How do you grip a surface where charged and greasy side chains lie side by side? This site on a TNase-like domain-containing protein from Bacillaceae mixes acids and bases with leucine, methionine and tyrosine across helices and loops. A binder must cover the nonpolar parts while compensating any charge it takes out of water. Our binder is a nanobody, and every structure and binding outcome here is predicted by computation rather than measured.

Target sequence: MKLTGATETGRIPARLVETIDGDTIKVMVMGKIETVRYLLIDTPESKKPGLCIQPYAREAAIRNENLVKGGPLSLEFEQGNTKDSYGRLLAYVYVDGQSVQEKLLLEGLARVAYIINQPYKYLLEYQSDERMAKEDKRKIWSRPGYVTSRGFNGCGM

Starting nanobody: EVQLVESGGGVVQPGGSLRLSCAASGFTFSRYKMYWYRQAAGIERELIAYIGFFGDTEYVDSVKGRFTISRDNSENTMYLQMNSLRAEDTGLYYCARTEPGYLSMPLGPSDIQHWGQGTLVTVSS

This is the structural model for those sequences.
Amino acid sequence: MKLTGATETGRIPARLVETIDGDTIKVMVMGKIETVRYLLIDTPESKKPGLCIQPYAREAAIRNENLVKGGPLSLEFEQGNTKDSYGRLLAYVYVDGQSVQEKLLLEGLARVAYIINQPYKYLLEYQSDERMAKEDKRKIWSRPGYVTSRGFNGCGM
Amino acid sequence: EVQLVESGGGVVQPGGSLRLSCAASGFTFSRYKMYWYRQAAGIERELIAYIGFFGDTEYVDSVKGRFTISRDNSENTMYLQMNSLRAEDTGLYYCARTEPGYLSMPLGPSDIQHWGQGTLVTVSS
């Protein structure tokens, strides 16, 4: 799919349809409903009924919902990285011009993840936000051993 | 109260140098990304340089290699070293801070919540 209709900043307006979890939403964009998976971040998982909910999963989902409902939504894409293997649209997500990814990272509700096809426009900025949250031991970072290179260490601790 | 106070502006010949300072107060300086903007007459303020929490920097192409942004968190001060100044560098220079939650670059002036009063730099022959 060719992405067109970008603004001067390369951002495409979108309308929220629903939130899925802390790093995934559904939007109406360019006349089509798409599932958007946030580029470069990963939040704890909350979607497996009857199974352990990862610590901070509900907080991440609630915070994401509050952010994306708080103003005009827009998407920015990385060239060559527009969809994942599940058909989800990969995007940088903005509300009223402010990055949702950076807010989640800085608040300790997300980790930097899925660095697959470099370069990424905002990787250094996201890593800086993550480092601040980690050094301050914010939320996910307050639990020793919880955040790993492979994700979130279950519901143990 | 958030306060940002620029200083160090002045009149300089082309090819000269100036060092701008931004003294910050009313917030925990080390926890904020900081920005320099400039405004030429009749033009909207434009971002020229960014410095992150840990000293990571970015510059617009027109100043790369000539300007250096830095910060001293112990003195709550950000700096802009401007070398090889050109007539086109003339303008008011503003230090800037966003609200908490920190935005990705580039930022337009409408994304900034806290400005200093500006310091005038004039590059004239």
């Amino acid at each position: 799919m060719k992405l067109t209709g970008a603004t001067e900043t390369g951002r495409i307006p979108a309308r929220l349809v629903e939130t899925i979890d802390g790093d995934t939403i559904k939007v109406m964009v360019m006349g089509k409903i798409e599932t958007v998976r946030y580029l470069l971040i990963d939040t704890p998982e909350s979607k497996k009924p009857g199974l352990c909910i990862q610590p901070y999963a509900r907080e991440a989902a609630i915070r994401n919902e509050n952010l994306v409902k708080g103003g005009p939504l827009s998407l920015e894409f990385e060239q060559g990285n527009t969809k994942d293997s599940y058909g989800r649209l990969l995007a940088y997500v903005y509300v009223d011009g402010q990055s949702v990814q950076e807010k989640l990272l800085l608040e300790g509700l997300a980790r930097v993840a899925y660095i697959i096809n470099q370069p990424y426009k905002y990787l250094l900025e996201y890593q800086s936000d993550e480092r601040m949250a980690k050094e301050d031991k914010r939320k996910i970072w307050s639990r020793p051993g919880y955040v790993t290179s492979r994700g979130f260490n279950g519901c143990g601790m | 109260e958030v306060q940002l106070v620029e200083s160090g502006g002045g009149v300089v010949q082309p090819g000269g140098s100036l060092r701008l300072s931004c003294a910050a107060s009313g917030f925990t300086f080390s926890r904020y990304k900081m920005y320099w903007y400039r405004q030429a007459a009749g033009i909207e303020r434009e971002l020229i340089a960014y410095i992150g929490f840990f000293g990571d920097t970015e510059y617009v192409d027109s100043v790369k290699g000539r300007f250096t942004i830095s910060r001293d968190n112990s003195e709550n001060t950000m700096y802009l070293q401007m070398n090889s100044l050109r007539a086109e560098d003339t303008g008011l220079y503003y230090c800037a801070r966003t609200e908490p939650g920190y935005l990705s670059m580039p930022l337009g002036p409408s994304d900034i919540q806290h400005w200093g009063q500006g310091t005038l730099v004039t590059v004239s022959s």

Numbering runs sequentially along each chain, without an antibody scheme, and residues are the binder's unless marked as the target's. Each variant is made from and compared with the reference, the best design so far.

How is binding affected by Phe54Tyr, at a CDR2 ring resting on the target's helical Arg131, Met132 and Glu135? It isn't, really, in the prediction, and the reference stays. In a shifted pose, tyrosine keeps those contacts, reaches target Ser128, and hydrogen-bonds to the target's Glu135 and Met132 backbone. The bonds may only repay the cost of displacing water.

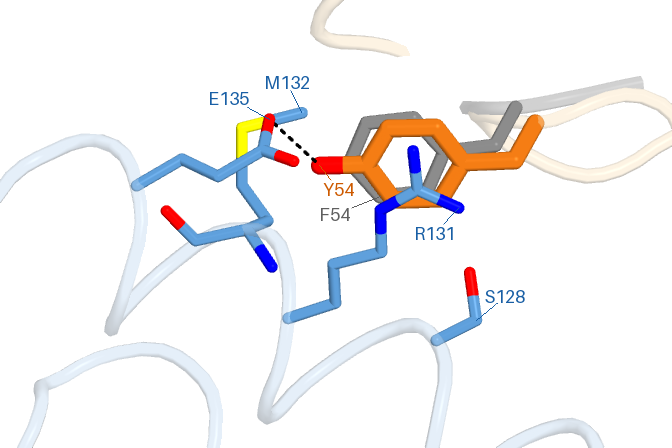
Phe54Tyr, with the old side chain gray, the new one orange, and target Ser128, Arg131, Met132 and Glu135 blue. Only one of the repeated predictions is pictured each time, with dashes for its possible hydrogen bonds; the text follows the consensus of the predictions, so the two can differ.

Is Pro106Gly, at a CDR3 position with no lasting target contact, a good or bad idea? Good: predicted binding improves greatly, and this becomes the reference. Glycine only grazes target Thr4 and Gly5, but the pose shifts and Lys33 settles against target Glu125. A freer backbone may let the loop fit better.

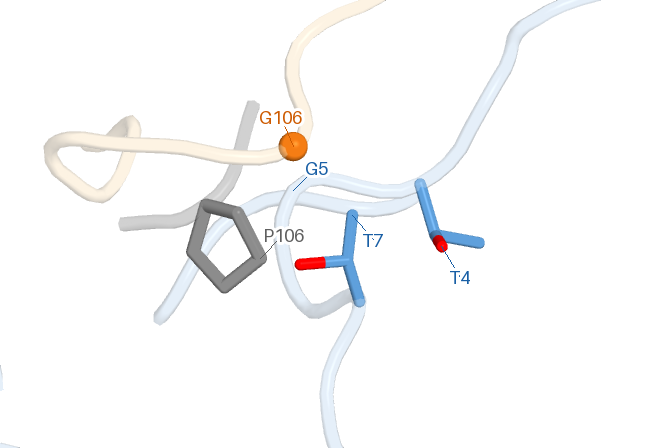
Pro106Gly near target Thr4, Gly5 and Thr7.

Would Gly101Ile strengthen the grip, where the CDR3 backbone hydrogen-bonds to that of target Ser99? No, the modelled grip is far weaker. Isoleucine meets target Leu106, but the binder moves, losing Leu103's contact with target Tyr122 and Ser104's backbone bond to target Glu125. The loop probably lacks room for a branched side chain.

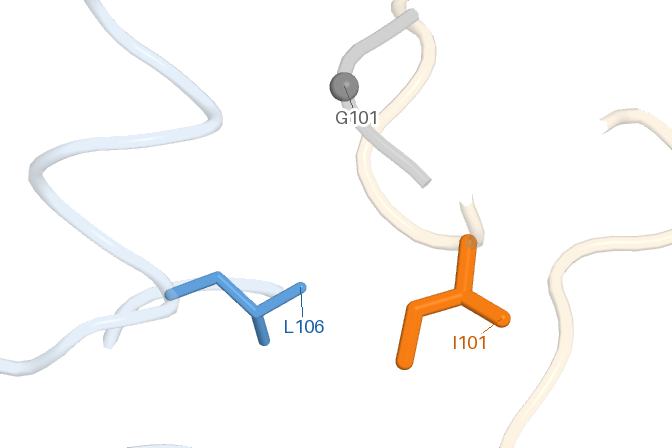
Gly101Ile by target Leu106, with the old binder laid onto the new pose.

Is Lys33Asp beneficial, detrimental or neutral, given this CDR1 lysine's salt bridges to target Glu102, Glu125 and Asp129? Strongly detrimental, by prediction. The binder has no reliable placement, plausibly because an acid now faces three acids.

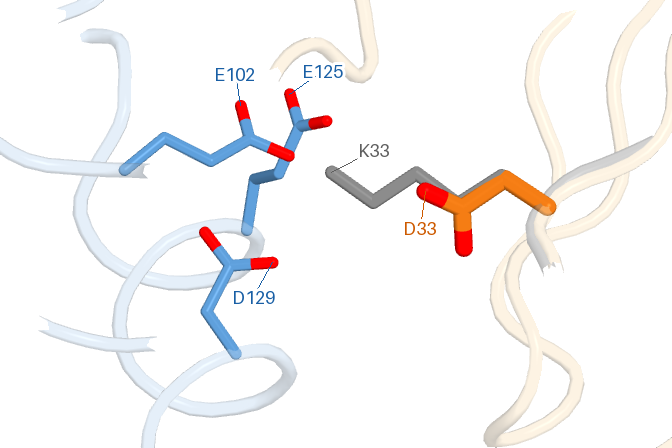
Lys33Asp laid onto the earlier pose, with target Glu102, Glu125 and Asp129.

How would Phe54Gln change engagement, replacing the ring against target Arg131, Met132 and Glu135? It sharply weakens computed engagement, leaving the pose uncertain. Since tyrosine is tolerated, this stretch of helix seems to want a broad aromatic face.

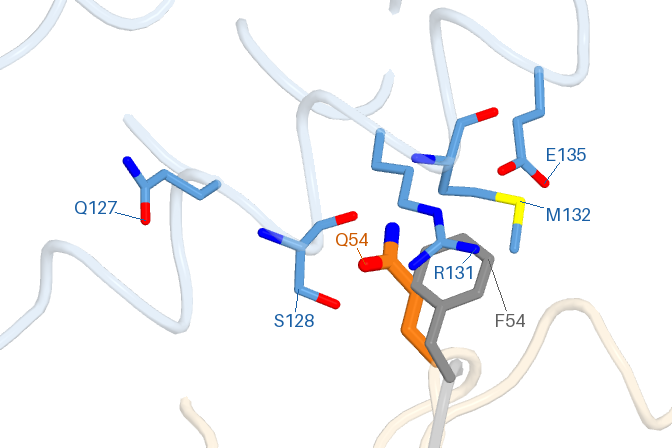
Phe54Gln laid onto the earlier pose, near target Arg131, Met132 and Glu135.

Tyr50 in CDR2 brushes target Glu125, while Leu103 in CDR3 nestles among target Tyr94, Ser99, Tyr122 and Glu125. How is binding affected by Tyr50Arg + Leu103Phe? Negatively, the prediction says. Arg50 forms a salt bridge with target Glu125, but Phe103 only skims the surface in a shifted pose, and Ser104 loses its backbone bond. The ring may fit poorly, though the pair cannot settle blame.

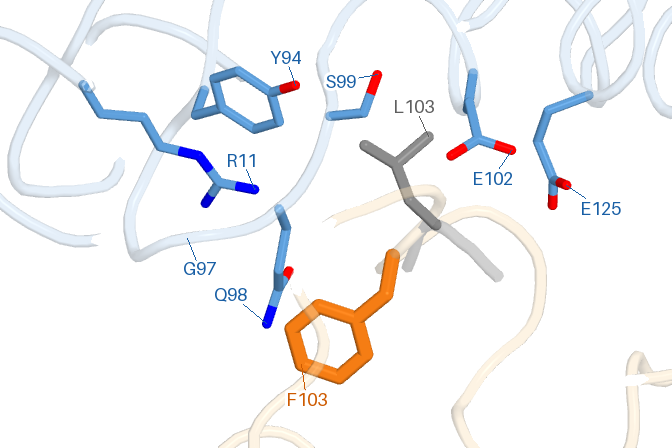
Leu103Phe near target Gly97, Gln98, Glu102 and Glu125.

Leu107Thr, where CDR3 lightly touches target Thr4 and Gly5: good idea or bad? Neither, as predicted binding holds steady, and the reference stands. Threonine makes no consistent contact, while Tyr102 picks up target Gly97. Position 107 appears peripheral.

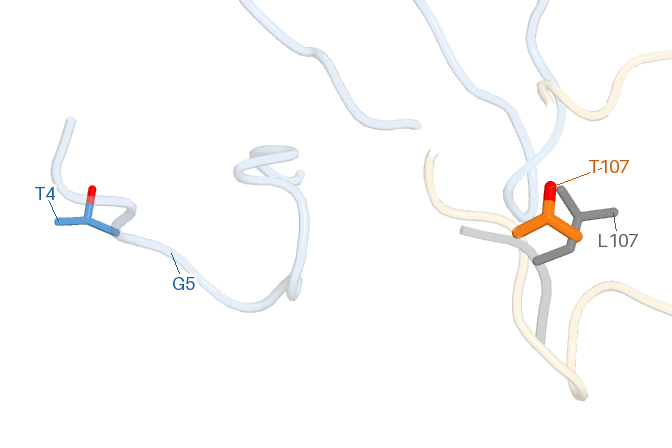
Leu107Thr near target Thr4 and Gly5.

Would Leu103Trp tighten the hold on target Tyr94, Ser99, Tyr122 and Glu125, the leucine's neighbours? No, the expected hold is much weaker. No dependable pose emerges, suggesting that tryptophan is too bulky for this space.

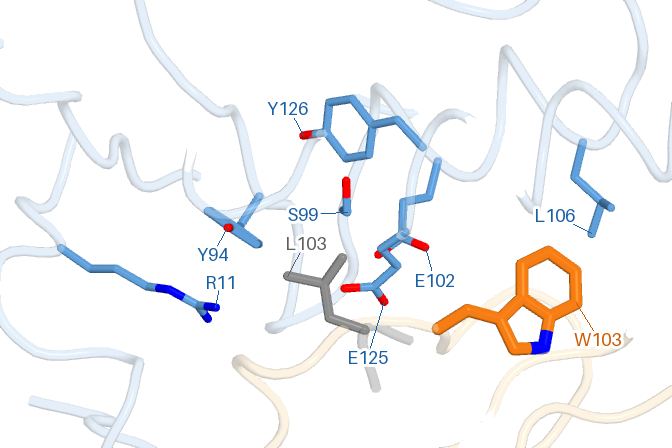
Leu103Trp among target Tyr94, Ser99, Glu102 and Glu125.

Arg31 in CDR1 lies on target Met132 and pairs with target Asp136, close to the like charge of target Arg138. Is Arg31Asn beneficial, detrimental or neutral? Highly detrimental in the model, which cannot place the binder with confidence. Short, neutral asparagine probably supplies neither the reach nor the salt bridge.

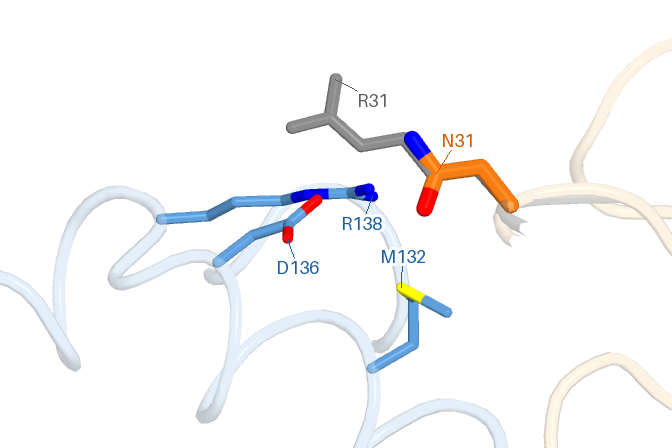
Arg31Asn laid onto the earlier pose, with target Met132, Asp136 and Arg138.

Gly52 in CDR2 has no regular partner, and Ser104 in CDR3 hydrogen-bonds to target Glu125 through backbone and side chain. How would Gly52Leu + Ser104Arg change engagement? It strengthens predicted engagement and becomes the reference. With the pose shifted, Leu52 covers target Leu124, Glu125 and Ser128, while Arg104 keeps the backbone bond and also bonds to target Lys121's backbone. Asp56 and Met105 gain contacts too. Filling space beside the helix may help, but neither mutation is tested alone.

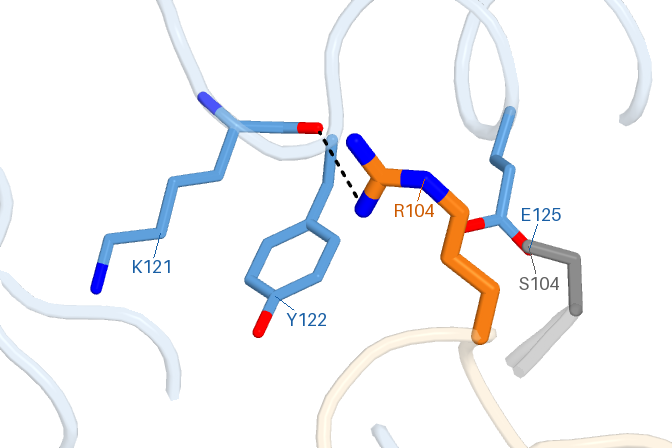
Ser104Arg beside target Lys121, Tyr122 and Glu125.

In CDR1, Ser30 grazes target Met132, and Arg31 lies along that methionine and pairs with target Asp136. How is binding affected by Ser30Glu + Arg31Tyr? Very negatively, as computed, with no trustworthy pose. Losing the salt bridge and adding an acid near target Asp136 could each contribute.

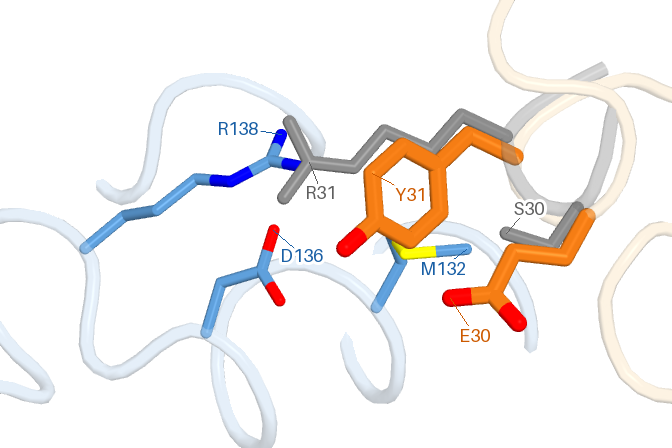
Ser30Glu + Arg31Tyr laid onto the earlier pose, with target Met132, Asp136 and Arg138.

Is Phe53Tyr a good or bad idea for the CDR2 ring seated among target Leu106, Ser128, Asp129 and Met132? Good: predicted affinity rises, making this the reference. Tyrosine retains those contacts and hydrogen-bonds to target Asp129, while Tyr102's backbone bonds to target Glu102. The hydroxyl seems to find a partner without sacrificing packing.

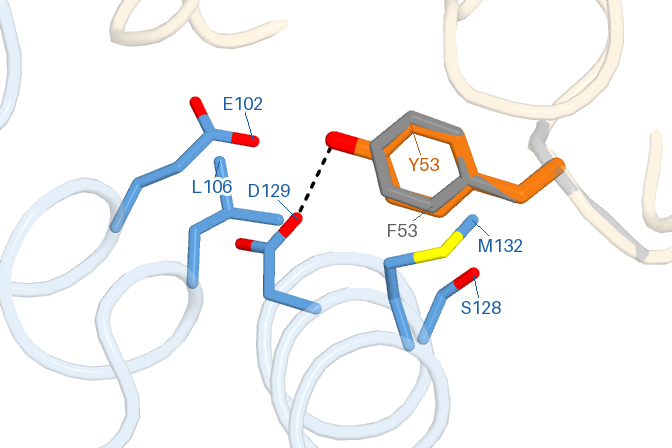
Phe53Tyr among target Leu106, Ser128, Asp129 and Met132.

Lys33 now pairs with target Glu102 and Glu125. Met105 in CDR3 leans on target Lys121 and Tyr122, its backbone bonded to target Arg11. Would Lys33His + Met105Leu strengthen the grip? No, the predicted grip weakens greatly and the pose is unresolved. Shorter, mostly uncharged histidine probably forfeits the salt bridges, echoing Lys33Asp, although the leucine may contribute.

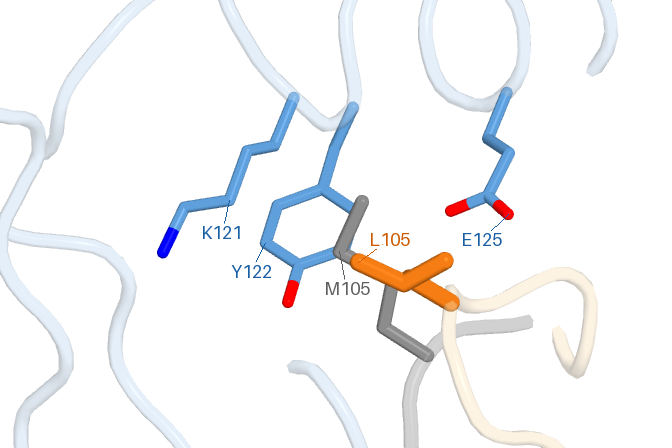
Met105Leu beside target Lys121, Tyr122 and Glu125.

Leu103 now touches target Tyr94, Ser99, Glu102, Tyr122, Glu125 and Tyr126. Is Leu103Phe alone beneficial, detrimental or neutral? Severely detrimental to modelled binding. The binder shifts, the ring keeps only target Glu102, and Lys33 trades target Glu125 for Asp129. Tyr102 and Arg104 lose hydrogen bonds as well. As with tryptophan, excess bulk is the likely cause.

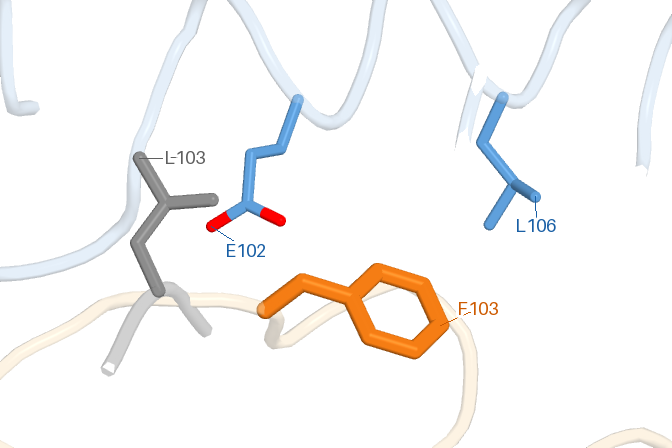
Leu103Phe near target Glu102 and Leu106, with the old binder laid onto the new pose.

How would Met105Ser change engagement, where methionine rests on target Lys121 and Tyr122? It leaves predicted engagement about the same, so methionine stays. Serine keeps the backbone bond to target Arg11 and both touches and hydrogen-bonds to target Tyr122. The long side chain looks dispensable.

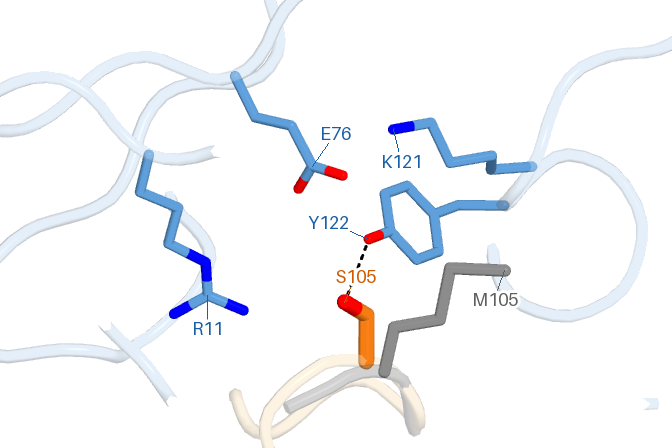
Met105Ser with target Arg11, Glu76, Lys121 and Tyr122.

Leu103 sits among the target's tyrosines, and Arg104 holds target Glu125 and the backbone of target Lys121. How is binding affected by Leu103Val + Arg104Ser? Positively, in the prediction, and this becomes the reference. Valine contacts just target Glu102 and Tyr122, while serine bonds to target Glu125 through backbone and hydroxyl. Met105's backbone switches from target Arg11 to Glu125. Smaller side chains may seat the loop better, though the credit belongs to the pair.

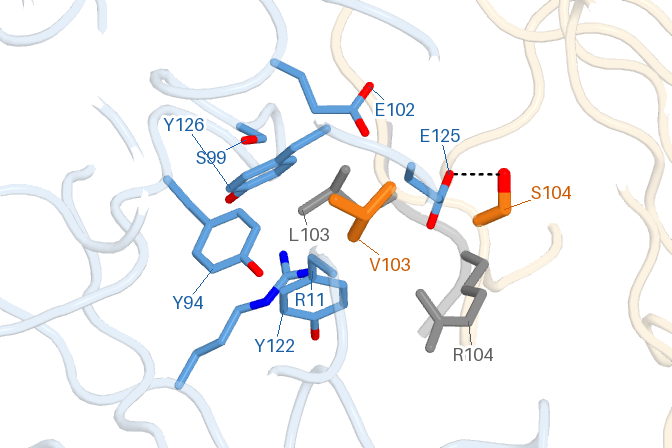
Leu103Val + Arg104Ser near target Arg11, Glu102, Tyr122 and Glu125.

Met105 still lies against target Lys121 and Tyr122, with its backbone bonded to target Glu125. Is Met105Asp a good or bad idea? Neither, really: computed binding holds steady and the reference is kept. Aspartate only brushes target Tyr122 and Glu125, and the contacts do not explain why that loss costs so little.

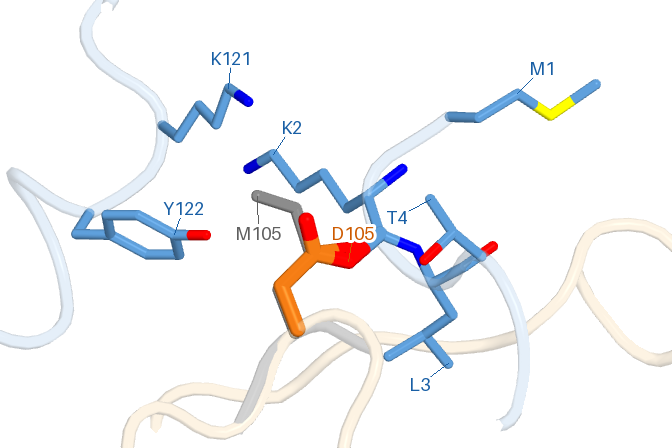
Met105Asp with target Lys121, Tyr122 and Met1 through Thr4.

The best design carries Gly52Leu + Phe53Tyr + Leu103Val + Pro106Gly, with serine restored at 104. Its interface is confidently modelled, and it is predicted to bind far better than the start.

Final nanobody: EVQLVESGGGVVQPGGSLRLSCAASGFTFSRYKMYWYRQAAGIERELIAYILYFGDTEYVDSVKGRFTISRDNSENTMYLQMNSLRAEDTGLYYCARTEPGYVSMGLGPSDIQHWGQGTLVTVSS

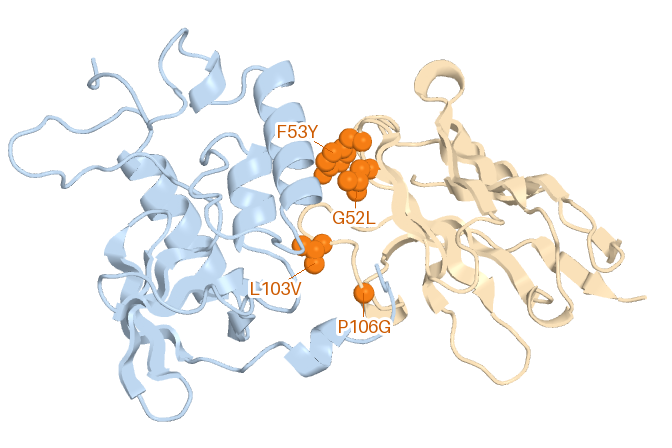
The final complex, with the target pale blue, the binder pale orange, and side chains that differ from the start as orange spheres.

So what does this target want? The predictions favor long, positive side chains in CDR1: Arg31 for target Asp136, and Lys33 for target Glu102 and Glu125. In CDR2 they favor aromatic rings around target Met132, with tyrosine at 53 bonding to target Asp129 and either phenylalanine or tyrosine at 54. Leu52 covers more of that helix, though its own contribution is not isolated.

In CDR3 the predictions favor glycine at 101 and 106, a compact aliphatic residue at 103, and backbone bonds to target Ser99 and Glu125. Position 105 tolerates serine or aspartate, and 107 threonine. They argue against removing CDR1's positive charges, giving up the ring at 54, adding bulk at 101 or placing an aromatic at 103.